# Fitting a minibinder to a charged surface on a HEPN domain protein

The site on this bacterial HEPN domain-containing protein posed a problem of mixed chemistry: acidic and basic side chains lay close together, interspersed with exposed tyrosines. Mutants of a 64-residue helical binder were each compared with the baseline, the best design up to that point. All structures and outcomes here were computed, and remain plausible but untested predictions.

Target sequence: MDELVDYRLDSAKEKLESAKILLDNEHYKDSIGRSYYAIFSAVRAVLAKDAVDFAKHAGVISYFQREYIKTGIFDKKYSTYLQEAFQIRNNCDYNDFYIVAKADAEEQYARAVEYYDAVKMYLTQGK

Starting binder: MSERRRRELKAEIRRLARIAEGSSRPPSLARIARSLLLQAEDDPEAEVEEEIRLFRRMIRRALQ

In silico complex, binder last:
Amino acid sequence: MDELVDYRLDSAKEKLESAKILLDNEHYKDSIGRSYYAIFSAVRAVLAKDAVDFAKHAGVISYFQREYIKTGIFDKKYSTYLQEAFQIRNNCDYNDFYIVAKADAEEQYARAVEYYDAVKMYLTQGK
Amino acid sequence: MSERRRRELKAEIRRLARIAEGSSRPPSLARIARSLLLQAEDDPEAEVEEEIRLFRRMIRRALQ
């Protein structure tokens, strides 16, 4: 496997570990942020396989949705997961009064774990 | 992140890349460094700092 692909998978895994620690310590906004960046790093690992990269998050997200979700390589739910994670992170950044519950952080963490596992499976199958 | 801080983080990534040129796998680490420099353009400071820590750890392993 390409070392950049491995590096980005490792980065995603580290972010999941951080998200879990933060969740267990009741730091829900910070945990949600880690979960988003875990998903994002996993998506960038897929892009590394294509030798593609973008400076902007929107470019990364658009490429993955067009080339990997619209094509059926990844289930349509992963588009929803990515879009909602991005939106929640933006709300946390733009709205000081945005309130997150424990359940929100738990859901985002569970989705990020599912995302990471699906991406790792895809990449280790040599696809 | 401020422009001054962005320049500092980019300089650290470049410093680590130069150290990595002495490792057993410099071409692959150069690709990671270029990826980190691109990431530093749009990611928040805390994310870039975390990626630098991971890259530093990887280089340490490569030098062992």
């Amino acid at each position: 496997m390409d070392e950049l692909v491995d590096y980005r998978l490792d980065s995603a895994k580290e972010k999941l570990e951080s998200a879990k620690i933060l969740l267990d310590n009741e730091h829900y906004k910070d945990s949600i942020g880690r979960s988003y960046y875990a998903i994002f790093s996993a998506v960038r690992a897929v892009l590394a396989k294509d030798a593609v990269d973008f400076a902007k998050h929107a470019g990364v997200i658009s490429y993955f949705q067009r080339e990997y979700i619209k094509t059926g390589i990844f289930d349509k739910k992963y588009s929803t997961y990515l879009q909602e994670a991005f939106q929640i992170r933006n709300n946390c950044d733009y709205n000081d009064f945005y309130i997150v519950a424990k359940a929100d952080a738990e859901e985002q963490y569970a989705r990020a774990v599912e995302y990471y596992d699906a991406v790792k499976m895809y990449l280790t199958q040599g696809k | 992140m401020s422009e001054r801080r962005r320049r500092e983080l980019k300089a650290e990534i470049r410093r680590l890349a130069r150290i990595a040129e002495g490792s057993s796998r410099p071409p692959s680490l150069a690709r990671i460094a270029r990826s980190l420099l691109l990431q530093a353009e749009d990611d928040p400071e805390a994310e870039v700092e975390e990626e630098i820590r991971l890259f530093r750890r990887m280089i340490r392993r490569a030098l062992q």

## 1. Positions 25 and 47

Leucine in place of Arg25 and arginine in place of Glu47 removed salt-bridge partners of the target's Glu3 and its Lys15 and Arg34, respectively. Predicted affinity turned out lower. The mutant could not be placed reliably, but Arg47 plausibly repelled those basic residues.

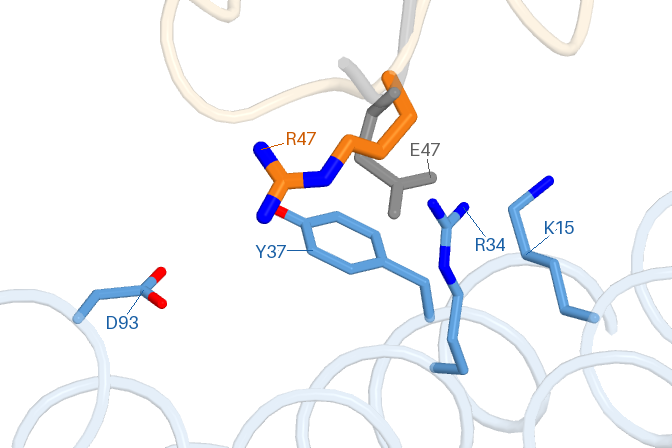
Arginine (orange) in place of Glu47 (gray), with target Lys15, Arg34 and Tyr37 (blue). In every panel, a dashed line is a polar contact in that particular model; some don't hold up in repeat predictions, and the text doesn't count them.

## 2. Positions 38 and 51

Isoleucine replaced Leu38, which touched target Asp53 and Ala55, and phenylalanine replaced Glu51, which bonded to target Tyr7, Ser11 and Lys15. Introducing these edits sharply lowered modelled affinity. No dependable complex emerged, perhaps because phenylalanine could not supply glutamate's polar bonds.

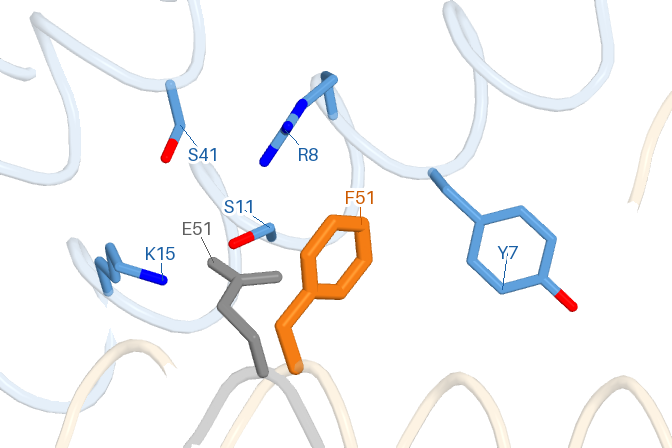
Phenylalanine in place of Glu51, with target Tyr7, Ser11 and Lys15.

## 3. Positions 32 and 35

Tyrosine replaced Ile32, which rested against target Leu4 and Tyr7, and glutamine replaced Ser35, which hydrogen-bonded to target Arg8 and Arg44. This mutant's affinity was estimated to be below the baseline's. Its placement was uncertain; either larger side chain may have crowded the interface.

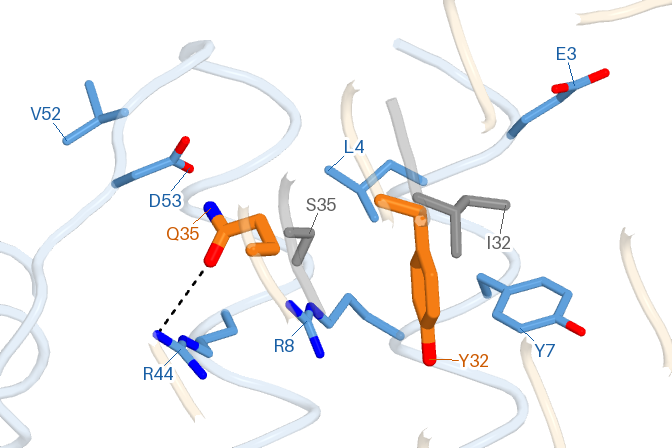
Tyrosine and glutamine in place of Ile32 and Ser35, with target Leu4, Tyr7, Arg8 and Arg44.

## 4. Positions 46 and 58

Glutamate replaced Ala46, which had no lasting target contact, and arginine replaced Met58, which lay against target Tyr7. The binder was now predicted to bind far more readily, and became the baseline. Arg58 still touched that ring and formed salt bridges with target Glu3, Asp6 and Asp10. This charge match probably helped, although Glu46, still without a partner, was not tested separately.

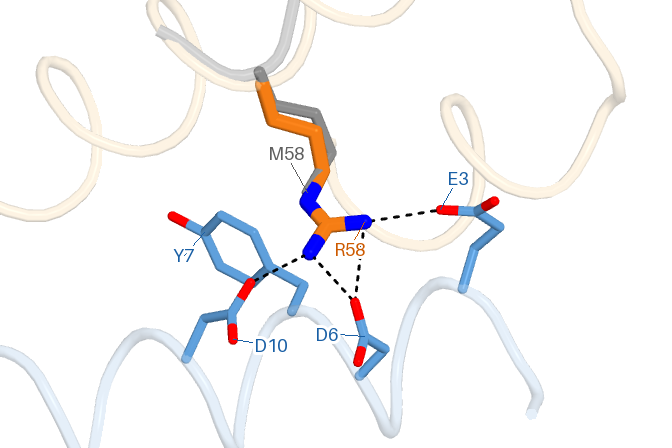
Arginine in place of Met58, with target Glu3, Asp6, Tyr7 and Asp10.

## 5. Positions 42 and 43

Prolines replaced Asp42, which paired with target Lys56, and Asp43, which hydrogen-bonded to target His57. Computed affinity came out far lower. No reliable pose was found. The prolines removed both carboxylates and, lacking backbone amide hydrogens, may have distorted the end of the binder's second helix.

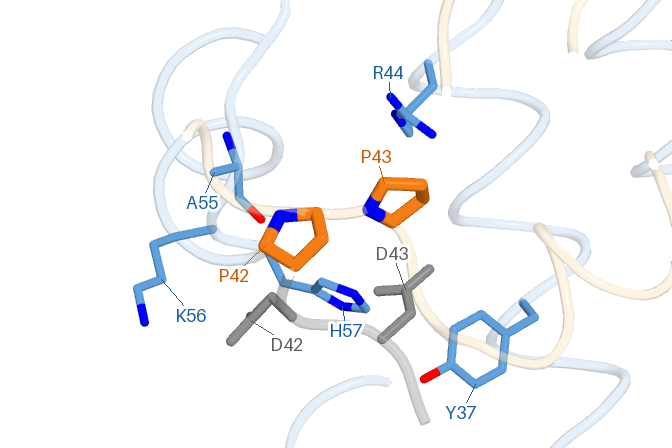
Prolines in place of Asp42 and Asp43, overlaid on the baseline's pose, with target Lys56 and His57.

## 6. Positions 38 and 50

Valine replaced Leu38, which covered target Asp53, Phe54 and Ala55, and glutamine replaced Glu50, which paired with target Arg34. These edits left predicted affinity about the same and were not kept. Val38 reached only target Ala55, while Gln50 hydrogen-bonded to the arginine, suggesting that the salt bridge was dispensable.

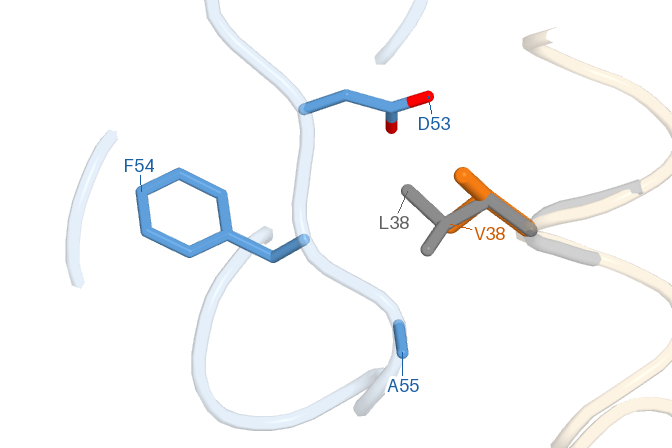
Valine in place of Leu38, with target Asp53, Phe54 and Ala55.

## 7. Positions 39 and 47

Tyrosine replaced Gln39, which hydrogen-bonded to target Arg44, and leucine replaced Glu47, which bridged target Lys15 and Arg34. Estimated affinity fell below the baseline's. Tyr39 leaned on target Arg44, and Leu47 on target Arg34 and Tyr37, but packing apparently could not make up for the lost polar bonds.

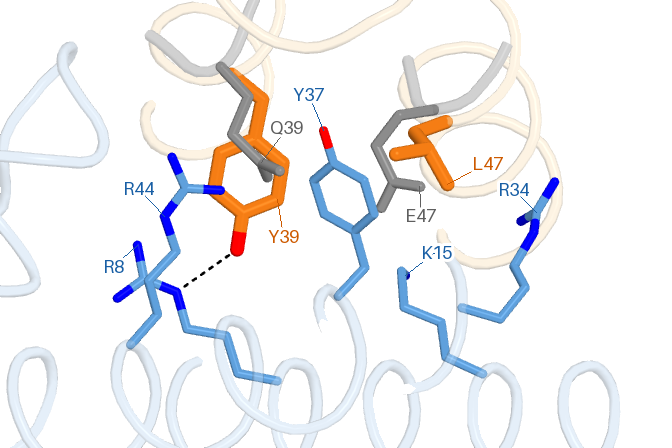
Tyrosine and leucine in place of Gln39 and Glu47, with target Lys15, Arg34, Tyr37 and Arg44.

## 8. Positions 28 and 51

Tyrosine replaced Ser28, which touched target Glu3, and threonine replaced Glu51, the partner of target Tyr7, Ser11 and Lys15. The binder was now expected to bind far less readily. Tyr28 preserved its contact, but Thr51 retained only a backbone hydrogen bond to target Tyr7. A short, neutral side chain probably could not sustain that network.

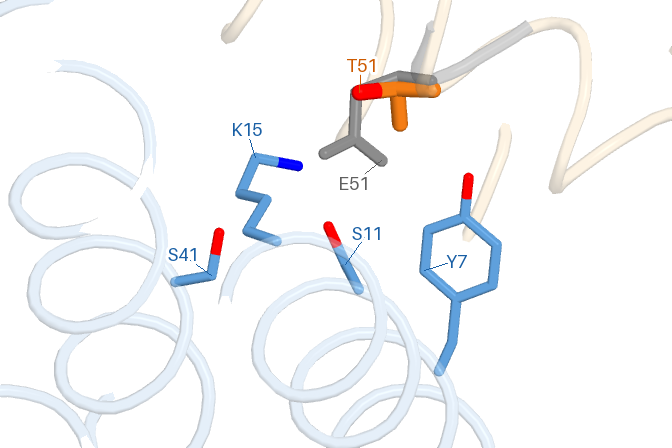
Threonine in place of Glu51, with target Tyr7, Ser11 and Lys15.

## 9. Positions 36 and 50

Methionine replaced Leu36, which pressed against target Tyr7, and aspartate replaced Glu50, which contacted target Lys15 and Arg34. Modelled affinity turned out lower. Met36 only grazed the ring, and Asp50 kept its bridge to the arginine but lost the lysine. Looser packing was a possible cause.

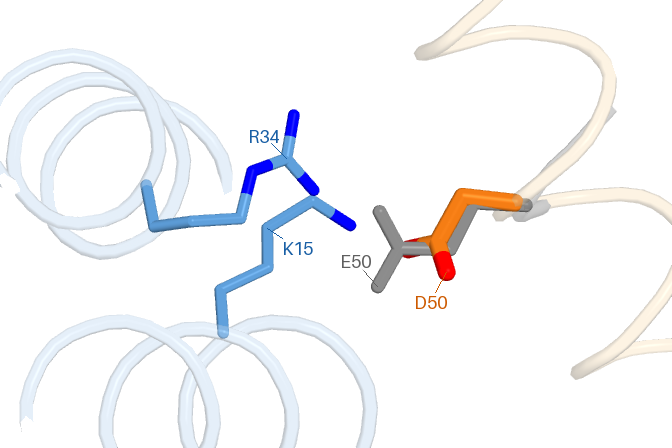
Aspartate in place of Glu50, with target Lys15 and Arg34.

## 10. Positions 31 and 43

Glutamate replaced Arg31, which paired with target Asp2, and asparagine replaced Asp43, which hydrogen-bonded to target His57. Introducing them lowered predicted affinity. Asn43 preserved its bond, whereas Glu31 brought negative charge beside target Asp2, making repulsion the likelier explanation.

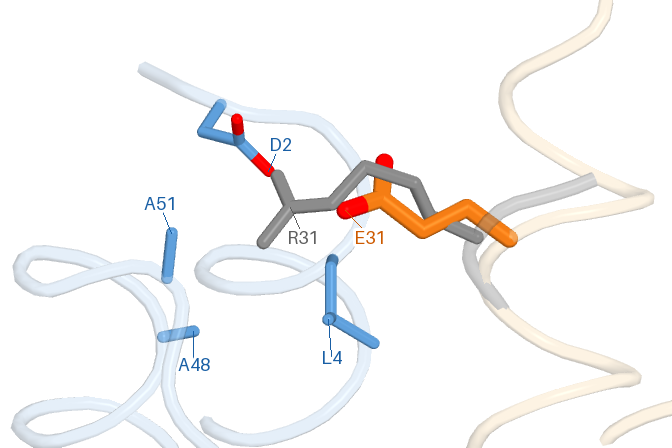
Glutamate in place of Arg31, with target Asp2 and Leu4.

## 11. Positions 43 and 55

Tyrosines replaced Asp43, the loop partner of target His57, and Phe55, which brushed target Tyr7. Affinity was estimated to be close to that of the baseline, which was retained. Tyr43 spread across target Phe40, Ala55, Lys56 and His57, while Tyr55 stayed marginal. Losses elsewhere, including Glu47's bridge to target Arg34, may have offset the added packing.

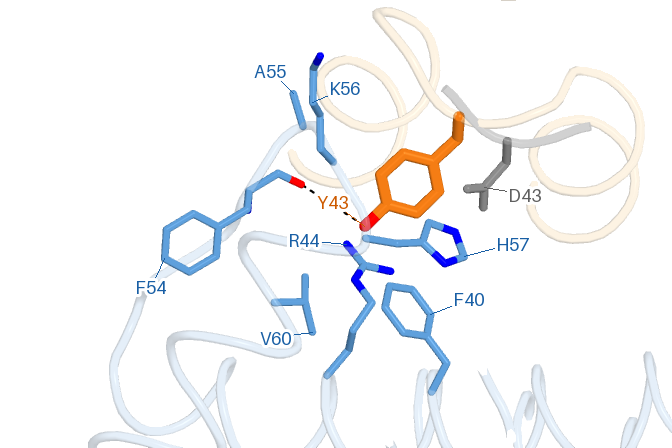
Tyrosine in place of Asp43, with target Phe40, Ala55, Lys56 and His57.

## 12. Positions 50 and 51

Serine in place of Glu50 and histidine in place of Glu51 removed the acids paired with target Arg34 and Lys15. The binder was now predicted to bind more readily, and both edits were carried forward. Ser50 scarcely reached the target; His51 lay against target Tyr7 and hydrogen-bonded to it. With salt bridges lost, the contacts did not clearly explain the gain.

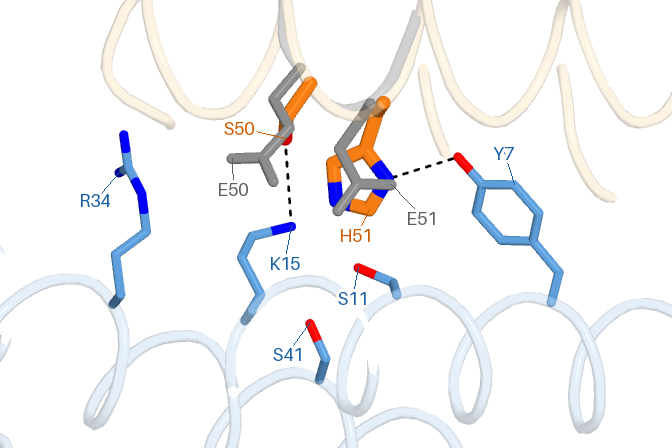
Serine and histidine in place of Glu50 and Glu51, with target Tyr7, Lys15 and Arg34.

## 13. Positions 27 and 51

Glutamates replaced Pro27, which had no steady target partner, and His51, which touched target Tyr7. Computed affinity came out higher, making this mutant the baseline. Glu51 regained its bonds to target Ser11 and Lys15. Glu27 made no lasting contact, but may have contributed by favoring the start of the binder's second helix.

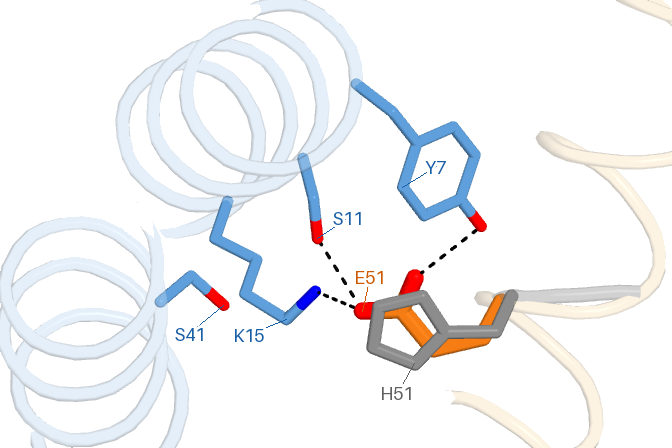
Glutamate in place of His51, with target Tyr7, Ser11 and Lys15.

## 14. Positions 35 and 36

Glutamate replaced Ser35, which hydrogen-bonded to target Arg8 and Arg44, and alanine replaced Leu36, which rested on target Tyr7. The edits greatly lowered modelled affinity. Glu35 bridged both arginines but sat close to target Asp53, and Ala36 no longer reached the ring. Repulsion and lost packing may have outweighed the new bridges.

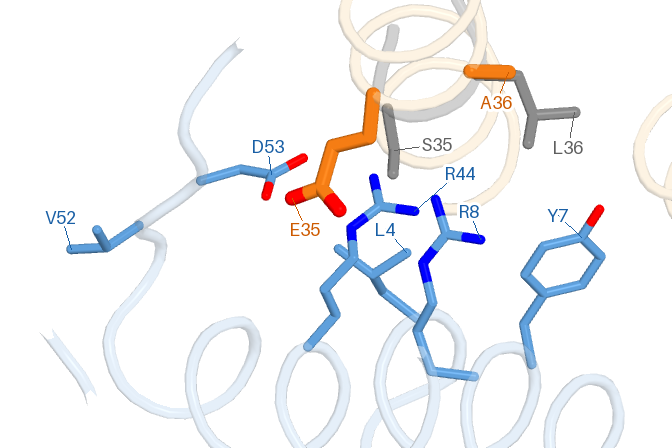
Glutamate and alanine in place of Ser35 and Leu36, with target Tyr7, Arg8, Arg44 and Asp53.

## 15. Positions 25 and 58

Valine replaced Arg25, which paired with target Glu3, and phenylalanine replaced Arg58, which bridged target Glu3, Asp6 and Asp10. This mutant's estimated affinity was lower than the baseline's. Val25 made little contact, and Phe58 lay against target Asp6, Tyr7 and Asp10. The acidic patch seemingly preferred positive charge to bulk alone.

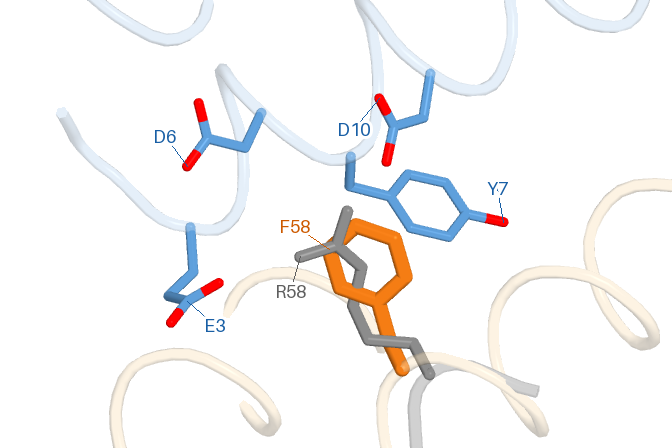
Phenylalanine in place of Arg58, with target Glu3, Asp6, Tyr7 and Asp10.

## 16. Positions 43 and 59

Serine replaced Asp43, which hydrogen-bonded to target His57, and valine replaced Ile59, which had no steady target contact. The binder was predicted to bind much as before, and neither edit was kept. Val59 remained uninvolved and Ser43 only skimmed the histidine, suggesting that the hydrogen bond mattered little.

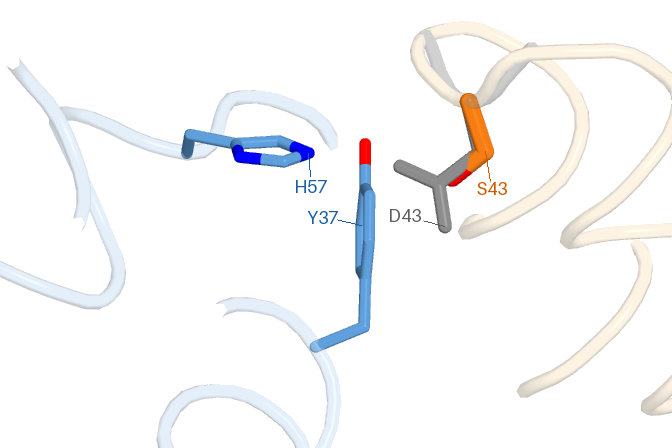
Serine in place of Asp43, with target Tyr37 and His57.

## What the predictions favored

The best design was mutant 13, with predicted binding far better than the starting binder's. It carried glutamates in place of Pro27 and Ala46, serine in place of Glu50 and arginine in place of Met58.

Final binder: MSERRRRELKAEIRRLARIAEGSSRPESLARIARSLLLQAEDDPEEEVESEIRLFRRRIRRALQ

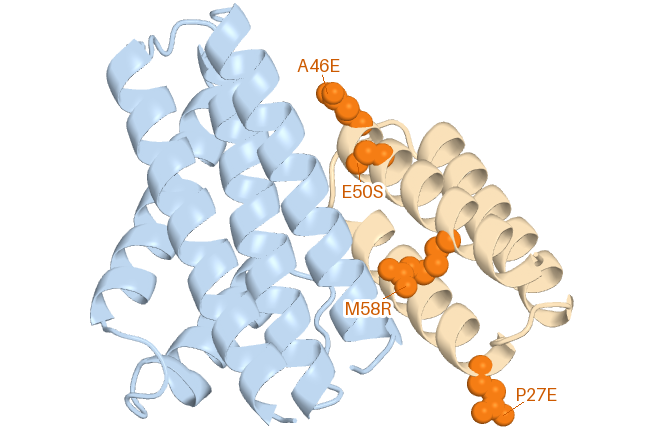
The final complex, with the target pale blue, the binder pale orange and side chains differing from the start as orange spheres.

Because edits came in pairs, each position's role remained an inference. The predictions favored matching charge patch by patch. Binder Arg25, Arg31 and Arg58 faced the target's acidic Asp2, Glu3, Asp6 and Asp10, while binder Glu47 met target Lys15 and Arg34, and binder Glu51 linked target Tyr7, Ser11 and Lys15. Between these patches, aliphatic Ile32, Leu36 and Leu54 on the binder surrounded target Tyr7, and neutral, polar Ser35 and Gln39 hydrogen-bonded to the target's arginines. Binder position 50 needed no charge, and position 43 tolerated serine or tyrosine.

The predictions argued against reversing charge at binder positions 31 or 47, enlarging Ser35, loosening the packing around target Tyr7, placing phenylalanine or threonine at 51, and putting prolines at 42 and 43. They also disfavored trading salt bridges for hydrophobic contact alone.